Let's begin with a glutamate. It sits on a helix of our target, a putative pterin-4-alpha-carbinolamine dehydratase from Streptomycetaceae, and it puts a negative charge right beside a stretch of hydrophobic side chains. Our binder is a 122-residue nanobody. The structures and outcomes here are all computed rather than measured, so take every effect on binding as a prediction.

Here is the target: MTRVLGDAEIEDRMSGAEMRGWQREGSTLRRTVEAHDFPTVVRILEKIVVDTQKLNRCPDIDIRGGHVLHLTLHGDVGLTDVEVELAQRIELAAGSFVRGHA

And here is the starting nanobody: EVQLVESGGGVVQPGGSLRLSCAASGFTIEDYLMYWYRQAAGIERELIASILAFGMKVYVDSVKGRFTISRDNSENTMYLQMNSLRAEDTGLYYCASKNVENLDADIFADYWGQGTLVTVSS

Predicted structure:
């Protein structure tokens, strides 16, 4: 069973550039990605799904206006290394799509 | 030889329904990401629906609630059920596929069909 992380460790893990754009609310991590268009949302989701297979964990996914992607990772009894690692992988997969000049 | 062949297009009145088929050969559609695109005259090709890994289905807002993407793995065929059709749905409809191992950010799909024409007119 994966260990539940304490608040101090979570804060430390979230201070890095690889967690840029993620926000913690209790036992959840949230990321909102404003993509250029719907095809870009789909390309981001394609990469995220690969990472969810690797970690056997899937975020809640909500798409609004065809181009705004809301991602939520829920900790069951608390946030663990799995949620933080998935958030890091998602940020790596999605970050270049939202940092592009447009 | 990879082929995607669309069928089921035609002329229909507003409010009507059509079901498009995309028969695949040369690969197993269960292992691929599958897409429907459409292109109206004078407009760039538009992604409208997809089946992602784990069978997740995603729709552009303009078709959400009216169109349903599905696949039949035993027939190696993808479908697009189009209900409540509107004049703005007129266009050439393409199916497309991408191998999950080729998630290159610079391309949208590895293979494309030739398209099937849908005309919604009164």
């Amino acid at each position: 069973m994966t260990r539940v992380l304490g608040d101090a460790e979570i804060e430390d893990r979230m201070s890095g550039a690889e967690m840029r754009g993620w926000q913690r609310e209790g036992s959840t991590l949230r990321r909102t990605v404003e993509a250029h268009d719907f095809p870009t949302v789909v390309r981001i989701l394609e990469k995220i799904v690969v990472d969810t297979q690797k970690l056997n964990r899937c975020p809640d996914i909500d798409i609004r206006g065809g181009h705004v992607l809301h991602l939520t990772l829920h900790g069951d009894v608390g946030l663990t290394d799995v949620e933080v690692e998935l958030a890091q992988r998602i940020e790596l997969a999605a970050g270049s799509f939202v940092r592009g000049h447009a | 030889e990879v082929q995607l062949v669309e069928s089921g297009g035609g002329v229909v009145q507003p409010g009507g329904s059509l079901r498009l088929s995309c028969a695949a050969s040369g690969f197993t559609i269960e292992d691929y990401l599958m897409y429907w695109y459409r292109q109206a005259a004078g407009i760039e090709r538009e992604l409208i629906a997809s089946i992602l890994a784990f069978g997740m289905k995603v729709y552009v807002d303009s078709v959400k609630g009216r169109f349903t993407i599905s696949r039949d793995n035993s027939e190696n065929t993808m479908y697009l059920q189009m209900n409540s059709l509107r004049a703005e749905d007129t266009g050439l409809y393409y199916c497309a596929s991408k191998n999950v191992e080729n998630l290159d950010a610079d391309i949208f799909a590895d293979y494309w069909g030739q398209g099937t024409l849908v005309t919604v007119s009164s």

Numbering runs sequentially along each chain, without an antibody scheme. That glutamate is the target's Glu46, and it starts with a hydrogen bond from binder Tyr35 and a salt bridge from binder Lys98. The nanobody's CDR2 loop and nearby framework cover target residues including Phe38, Val42, Leu45 and Val49. Each round changes the binder, starting from the best design so far, and is judged against it.

## Round 1: Lys98Arg

Lys98, in CDR3, pairs with target Glu46. When Lys98Arg is introduced, the predicted complex is about as tight as before, so lysine stays. Arginine keeps the salt bridge but lies near the target's positive Arg43, and apparently offers nothing extra.

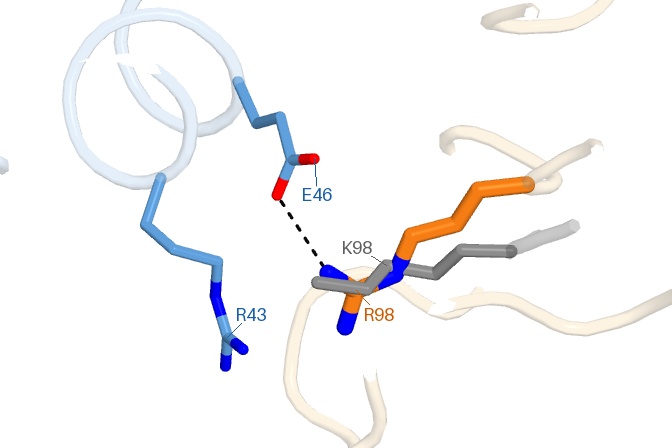
Lys98Arg, with the old side chain in gray, the new one in orange, and target Arg43 and Glu46 in blue. Throughout, dashed lines are the polar contacts of just the one model drawn; the text goes by what most predictions agree on, which may be fewer bonds.

## Round 2: Ser50Tyr

Ser50, in CDR2, only grazes target Val42. Predicted binding by the Ser50Tyr variant trails far behind that of the best design so far. No reliable pose emerges, probably because a ring cannot fit where the small serine sits. We keep serine.

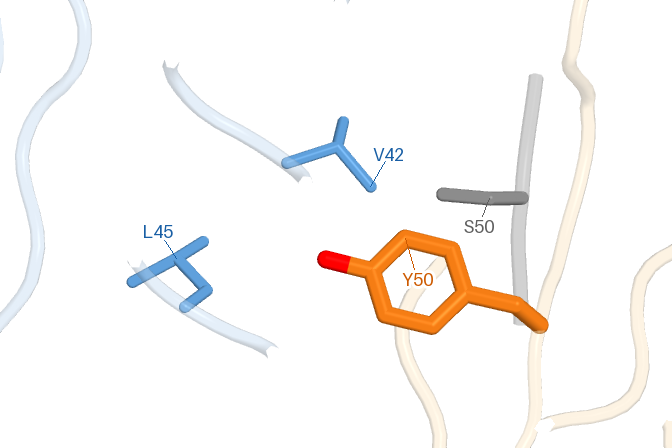
Ser50Tyr beside target Val42 and Leu45.

## Round 3: Ser50Tyr + Phe54His

Now we evaluate Ser50Tyr + Phe54His, which also replaces a CDR2 ring resting on target Gln53. This binder is predicted to bind far more weakly, and we drop it. Again its placement is uncertain. The tyrosine did that much alone, so we learn little about the histidine.

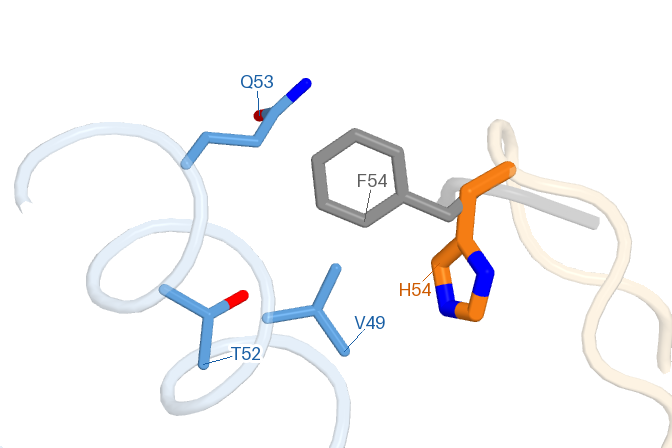
Phe54His, laid onto the earlier design's pose, with target Val49, Thr52 and Gln53.

## Round 4: Asp106Trp

Asp106, in CDR3, brushes target Arg43. Under Asp106Trp, predicted affinity holds steady, and aspartate stays. Tryptophan hardly reaches Arg43 either, although binder Met56 picks up target Leu45. Position 106 seems too peripheral for its chemistry to matter much.

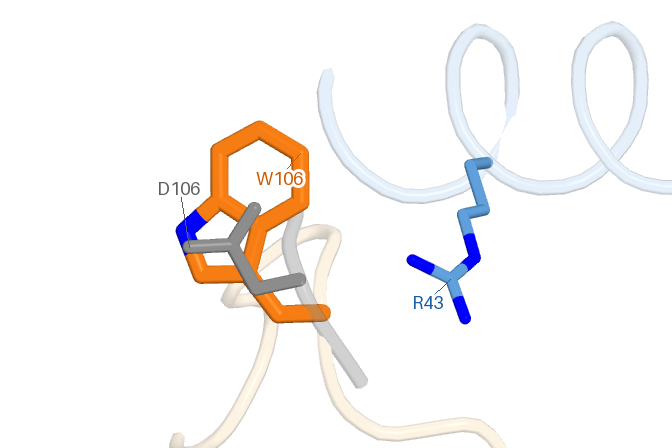
Asp106Trp beside target Arg43.

## Round 5: Ala53Trp + Val58Phe

In CDR2, Ala53 rests on target Val49, and Val58 lies against target Phe38 and Ile63. Think of Ala53Trp + Val58Phe as a large downgrade to predicted binding. The variant finds no convincing pose and is set aside. Crowding is plausible, but we cannot say which ring is responsible.

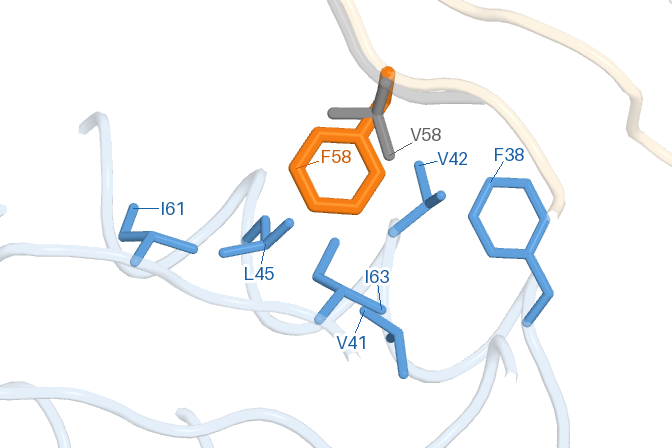
Val58Phe, laid onto the earlier design's pose, among target residues including Phe38, Leu45 and Ile63.

## Round 6: Ala53Phe

Here Ala53, next to target Val49, changes alone. When Ala53Phe is introduced, the modelled complex is about as tight, so alanine stays. Phenylalanine touches the same valine and finds no new partner. A ring can evidently fit here without adding much.

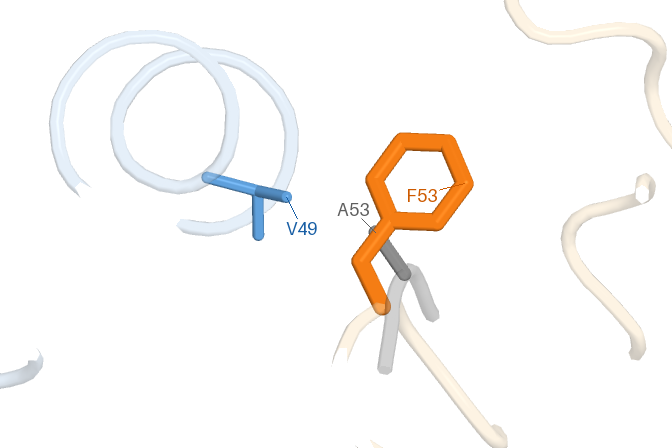
Ala53Phe beside target Val49.

## Round 7: Leu52Phe + Leu103Ile

Leu52, in CDR2, contacts target Leu45, while Leu103, in CDR3, lies against target Glu46 and Val50. Predicted binding by the Leu52Phe + Leu103Ile variant surpasses that of the best design so far, and both changes carry forward.

Phe52 spans target Leu45, Glu46 and Val49, and Ile103 adds target Lys47. Binder Met56 gains target Leu45, while binder Ala53 loses target Val49. Broader coverage of the helix probably helps, though neither change is tested alone.

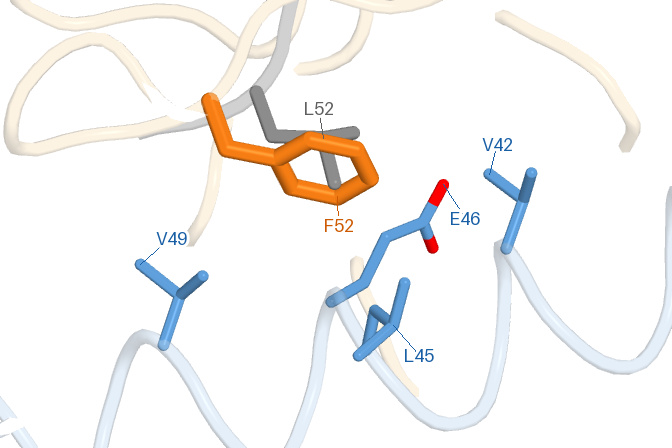
Leu52Phe with target Val42, Leu45, Glu46 and Val49.

## Round 8: Lys98Arg + Ile107Thr

Lys98 bridges to target Glu46 near target Arg43, which Ile107 of CDR3 just skims. We evaluate Lys98Arg + Ile107Thr, and this binder is expected to bind about as strongly, so neither change stays. The salt bridge persists, and Thr107 remains marginal. Binder Ile103 and Ala105 gain backbone hydrogen bonds to Arg43, with no evident benefit.

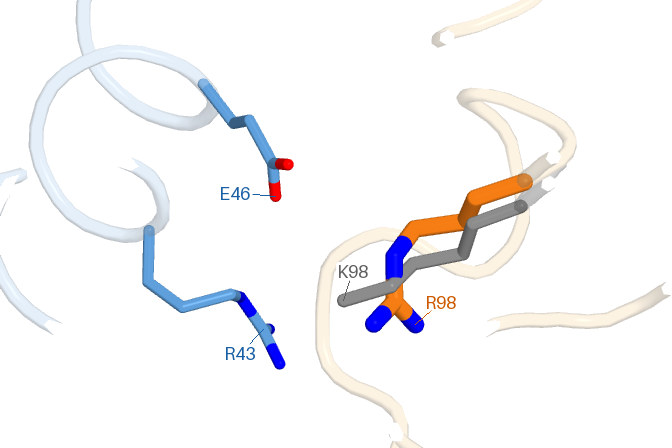
Lys98Arg with target Arg43 and Glu46.

## Round 9: Leu33Asn

Leu33, in CDR1, presses against target Glu46. Under Leu33Asn, predicted affinity goes up, and we keep the change.

Asparagine scarcely touches target Glu46 and Val49. Elsewhere, binder Tyr35, Val58 and Lys98 gain packing against target Val42, Leu45 and Glu46, respectively, while binder Ile103 loses some packing and binder Asp104 loses a salt bridge to target Lys47. Perhaps removing a greasy group from beside the glutamate lets its neighbours settle better.

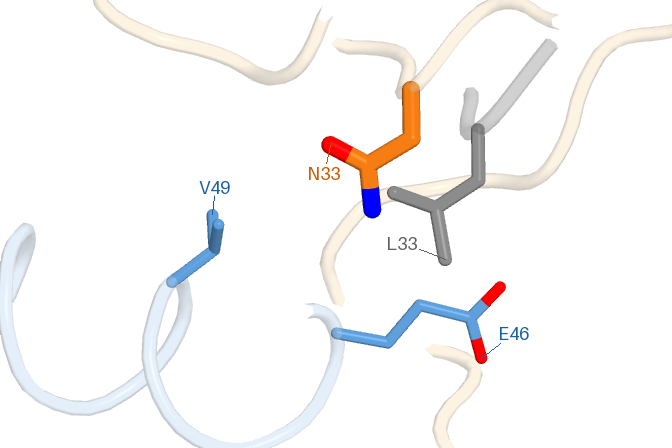
Leu33Asn with target Glu46 and Val49.

## Round 10: Ile107Glu

Ile107 now has no lasting contact with the target. Think of Ile107Glu as a downgrade to predicted binding, which we leave behind. The glutamate finds no partner either. Other contacts shift both ways: binder Asp104 regains target Lys47, for example, while binder Tyr35 and Val58 lose target Val42 and Ile63. The contacts give no clear explanation.

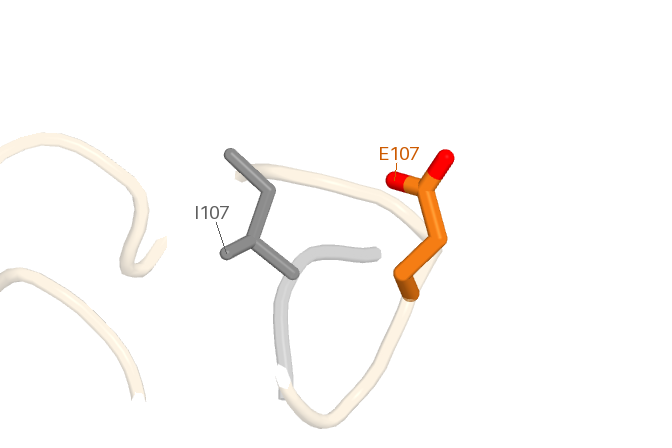
Ile107Glu, with no target residue close enough to draw.

## Round 11: Phe54Asn + Ile103Tyr

Phe54 lies on target Thr52 and Gln53, and Ile103 on target Lys47. When Phe54Asn + Ile103Tyr is introduced, the predicted complex is far tighter, and both changes carry forward.

Asn54 tucks against target Val49 and Cys58 and forms a hydrogen bond to Thr52, while Tyr103 stays on Lys47. Binder Ser50 and Val100 now pack against target Val42 and Val50. An amide can pair with threonine's hydroxyl as a phenyl ring cannot, which is an appealing explanation, but the gain belongs to the two changes together.

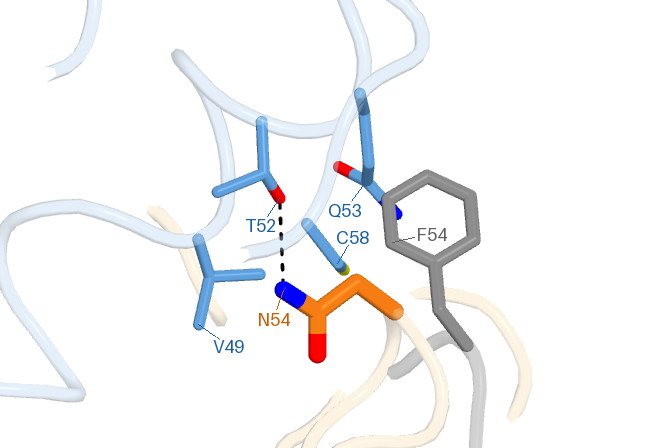
Phe54Asn with target Val49, Thr52, Gln53 and Cys58.

## Round 12: Asn33Asp + Ala53Met

Asn33 grazes target Glu46 and Val49, and Ala53 grazes target Val49 and Gln53. Predicted binding by the Asn33Asp + Ala53Met variant falls far short of the best design so far, and we discard it. There is no dependable pose to inspect. Aspartate may be repelled by Glu46, though methionine could contribute too.

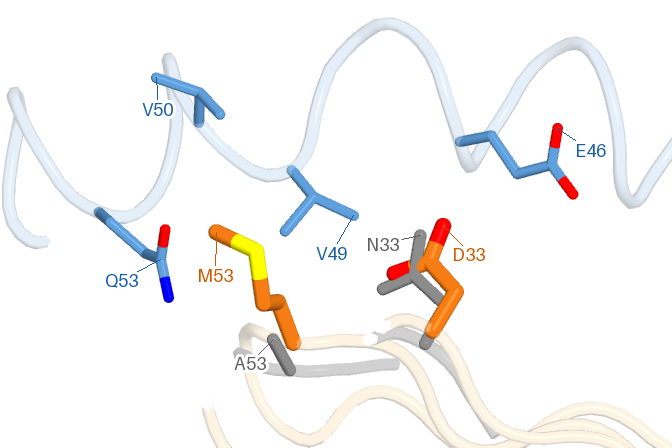
Asn33Asp + Ala53Met, laid onto the earlier design's pose, with target Glu46, Val49, Val50 and Gln53.

## Round 13: Val58Ile + Lys98Asp

Val58 sits against target Phe38 and Ile63, and Lys98 pairs with target Glu46. We evaluate Val58Ile + Lys98Asp, and this binder is predicted to bind far more weakly. Neither change stays.

The nanobody adopts a different pose, with Ile58 on target Leu55 and Asn56, and Asp98 bridging to target Lys54 and Arg89. Reversing the charge opposite Glu46 is a likely cause, though it is not isolated here.

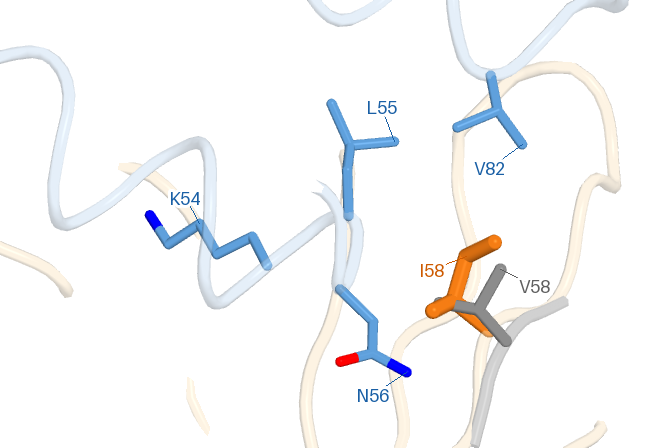
Val58Ile, with the old binder laid onto the new pose, near target Lys54, Leu55, Asn56 and Val82.

## Round 14: Asn54Phe + Phe108Pro

Asn54 holds its hydrogen bond to target Thr52, while Phe108, in CDR3, brushes target Arg43. Under Asn54Phe + Phe108Pro, computed affinity goes down sharply, so we keep neither.

Phe54 touches target Val49 and Thr52 without the hydrogen bond, and binder Ser50 and Val100 lose their packing. That fits a role for asparagine, but proline, still only skimming Arg43, might also distort CDR3.

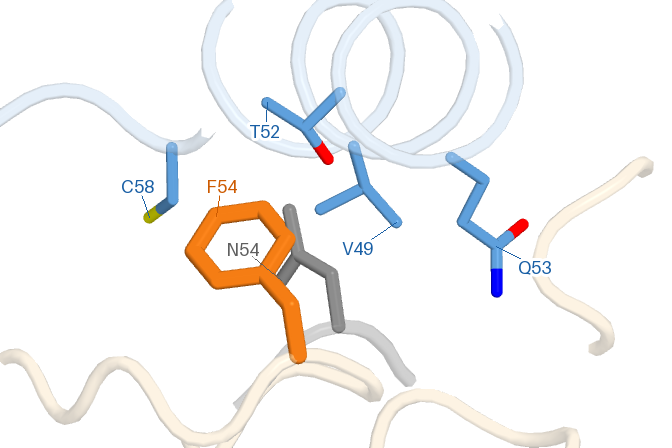
Asn54Phe with target Val49, Thr52, Gln53 and Cys58.

## Round 15: Asn54Ser + Ala105Glu

Asn54 engages target Val49, Thr52 and Cys58, and Ala105, in CDR3, rests on target Arg43 and Phe97. Think of Asn54Ser + Ala105Glu as a large downgrade to predicted binding, and one we don't keep.

Serine makes only glancing contact, and binder Ser50 and Met56 lose packing. Glu105 keeps Phe97 and gains a salt bridge to target Lys47. Serine may be too short to replace asparagine, although the glutamate could carry its own cost.

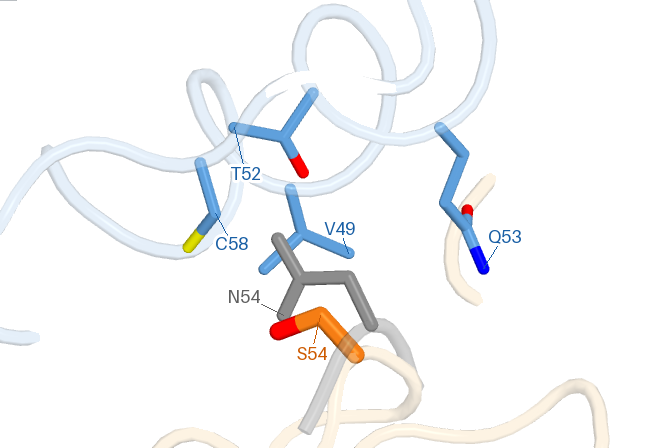
Asn54Ser with target Val49, Thr52, Gln53 and Cys58.

## Round 16: Ser50Ile + Tyr59Arg

Ser50 sits against target Val42, and Tyr59, also in CDR2, lightly touches target Phe38. When Ser50Ile + Tyr59Arg is introduced, the predicted complex is far weaker, and we drop the pair. No trustworthy pose appears. As with tyrosine, extra bulk at position 50 is a suspect, but we cannot clear the arginine.

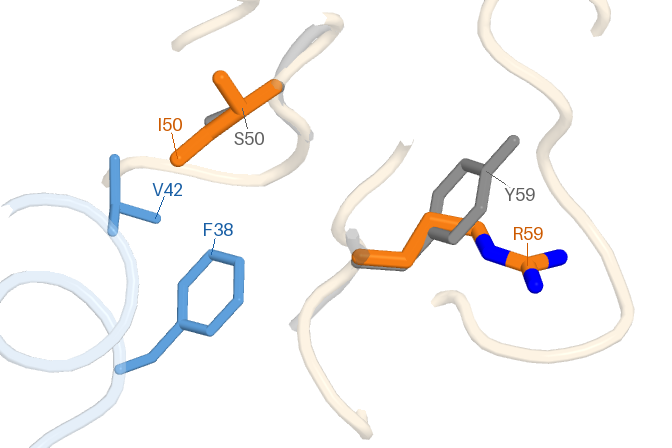
Ser50Ile + Tyr59Arg, laid onto the earlier design's pose, with target Phe38 and Val42.

## Round 17: Asn33Ile

Asn33 makes only faint contact with target Glu46 and Val49. Predicted binding by the Asn33Ile variant trails the best design so far by a wide margin, so asparagine stays.

Isoleucine presses on Glu46, as leucine did. Binder Tyr103 gains a hydrogen bond to that glutamate, but binder Tyr35, Ser50 and Phe52 all lose target Val42. A hydrophobic side chain here seems to prop its neighbours away from the helix.

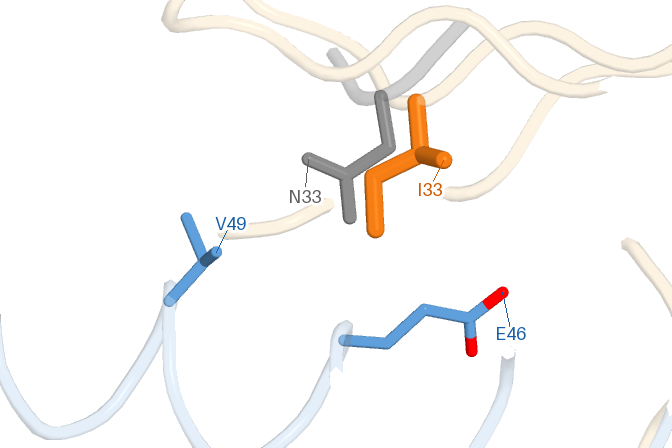
Asn33Ile with target Glu46 and Val49.

## Round 18: Tyr59His

Tyr59 lies just within reach of target Phe38. We evaluate Tyr59His, and this binder is expected to bind about as strongly, so tyrosine stays. Histidine's contact is equally faint, suggesting that neither ring contributes much.

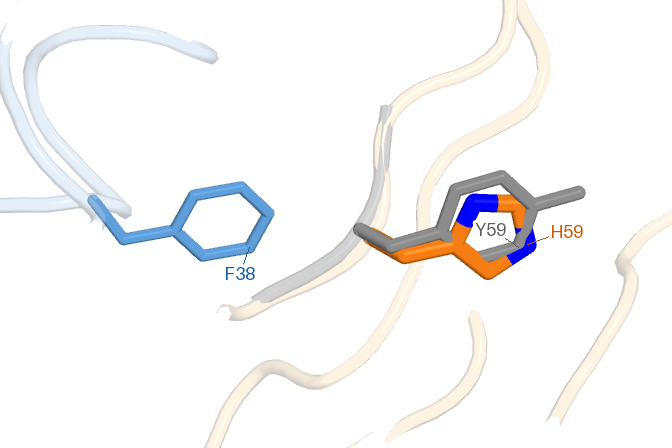
Tyr59His beside target Phe38.

## Round 19: Tyr103His

Tyr103 leans on target Lys47. Under Tyr103His, predicted affinity holds steady, and we retain tyrosine. Histidine leans on the same lysine, so the contact apparently does not require tyrosine in particular.

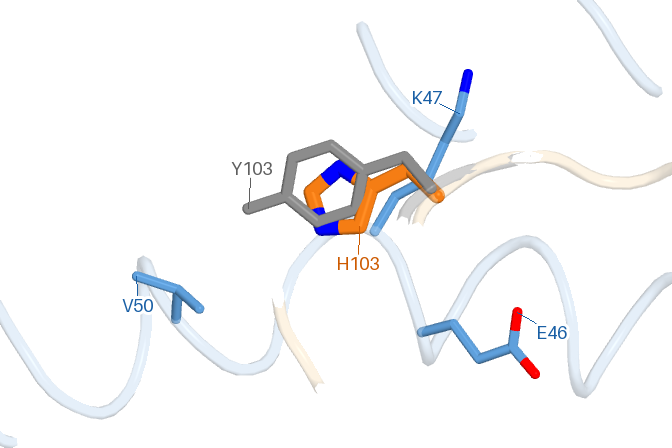
Tyr103His with target Glu46, Lys47 and Val50.

## What this target wants

The best design overall carries Leu33Asn + Leu52Phe + Phe54Asn + Leu103Tyr. It is predicted to bind far better than the start, and its interface is modelled with confidence.

Here is its sequence: EVQLVESGGGVVQPGGSLRLSCAASGFTIEDYNMYWYRQAAGIERELIASIFANGMKVYVDSVKGRFTISRDNSENTMYLQMNSLRAEDTGLYYCASKNVENYDADIFADYWGQGTLVTVSS

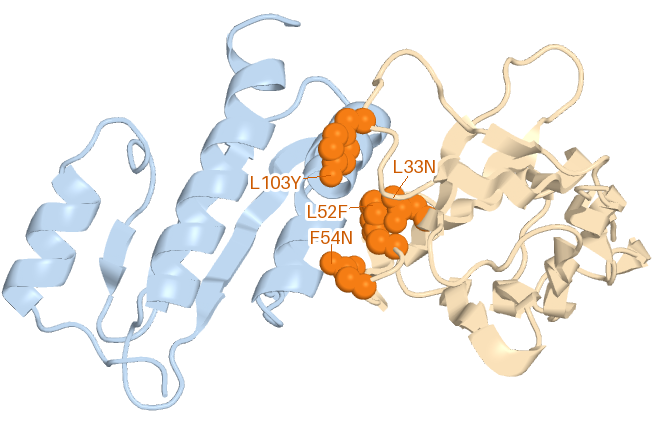
The whole final complex, with the target in pale blue, the binder in pale orange, and side chains that differ from the start as orange spheres.

So let's return to target Glu46. The predictions favor meeting it with a hydrogen bond from binder Tyr35 and a positive charge at binder position 98, where lysine and arginine do about equally well. At binder position 33, they favor a neutral, polar asparagine over leucine or isoleucine, even though it touches the glutamate less.

Across the hydrophobic surface, the favored design lays Phe52 over target Val42, Leu45 and Val49. Binder Met56 covers target Leu45, Pro59 and Ile61, while binder Leu47, Val58 and Val60 gather around target Phe38. At binder position 54, the predictions favor an asparagine that reaches target Thr52, although that evidence comes entirely from paired changes. At binder position 103, either tyrosine or histidine serves against target Lys47.

What should we avoid? The predictions argue against bulk at binder position 50, branched hydrophobic side chains at 33 and glutamate at 107. Less certainly, they also argue against enlarging binder Val58, or placing an acid at 33 or 98, where it would face the glutamate we began with.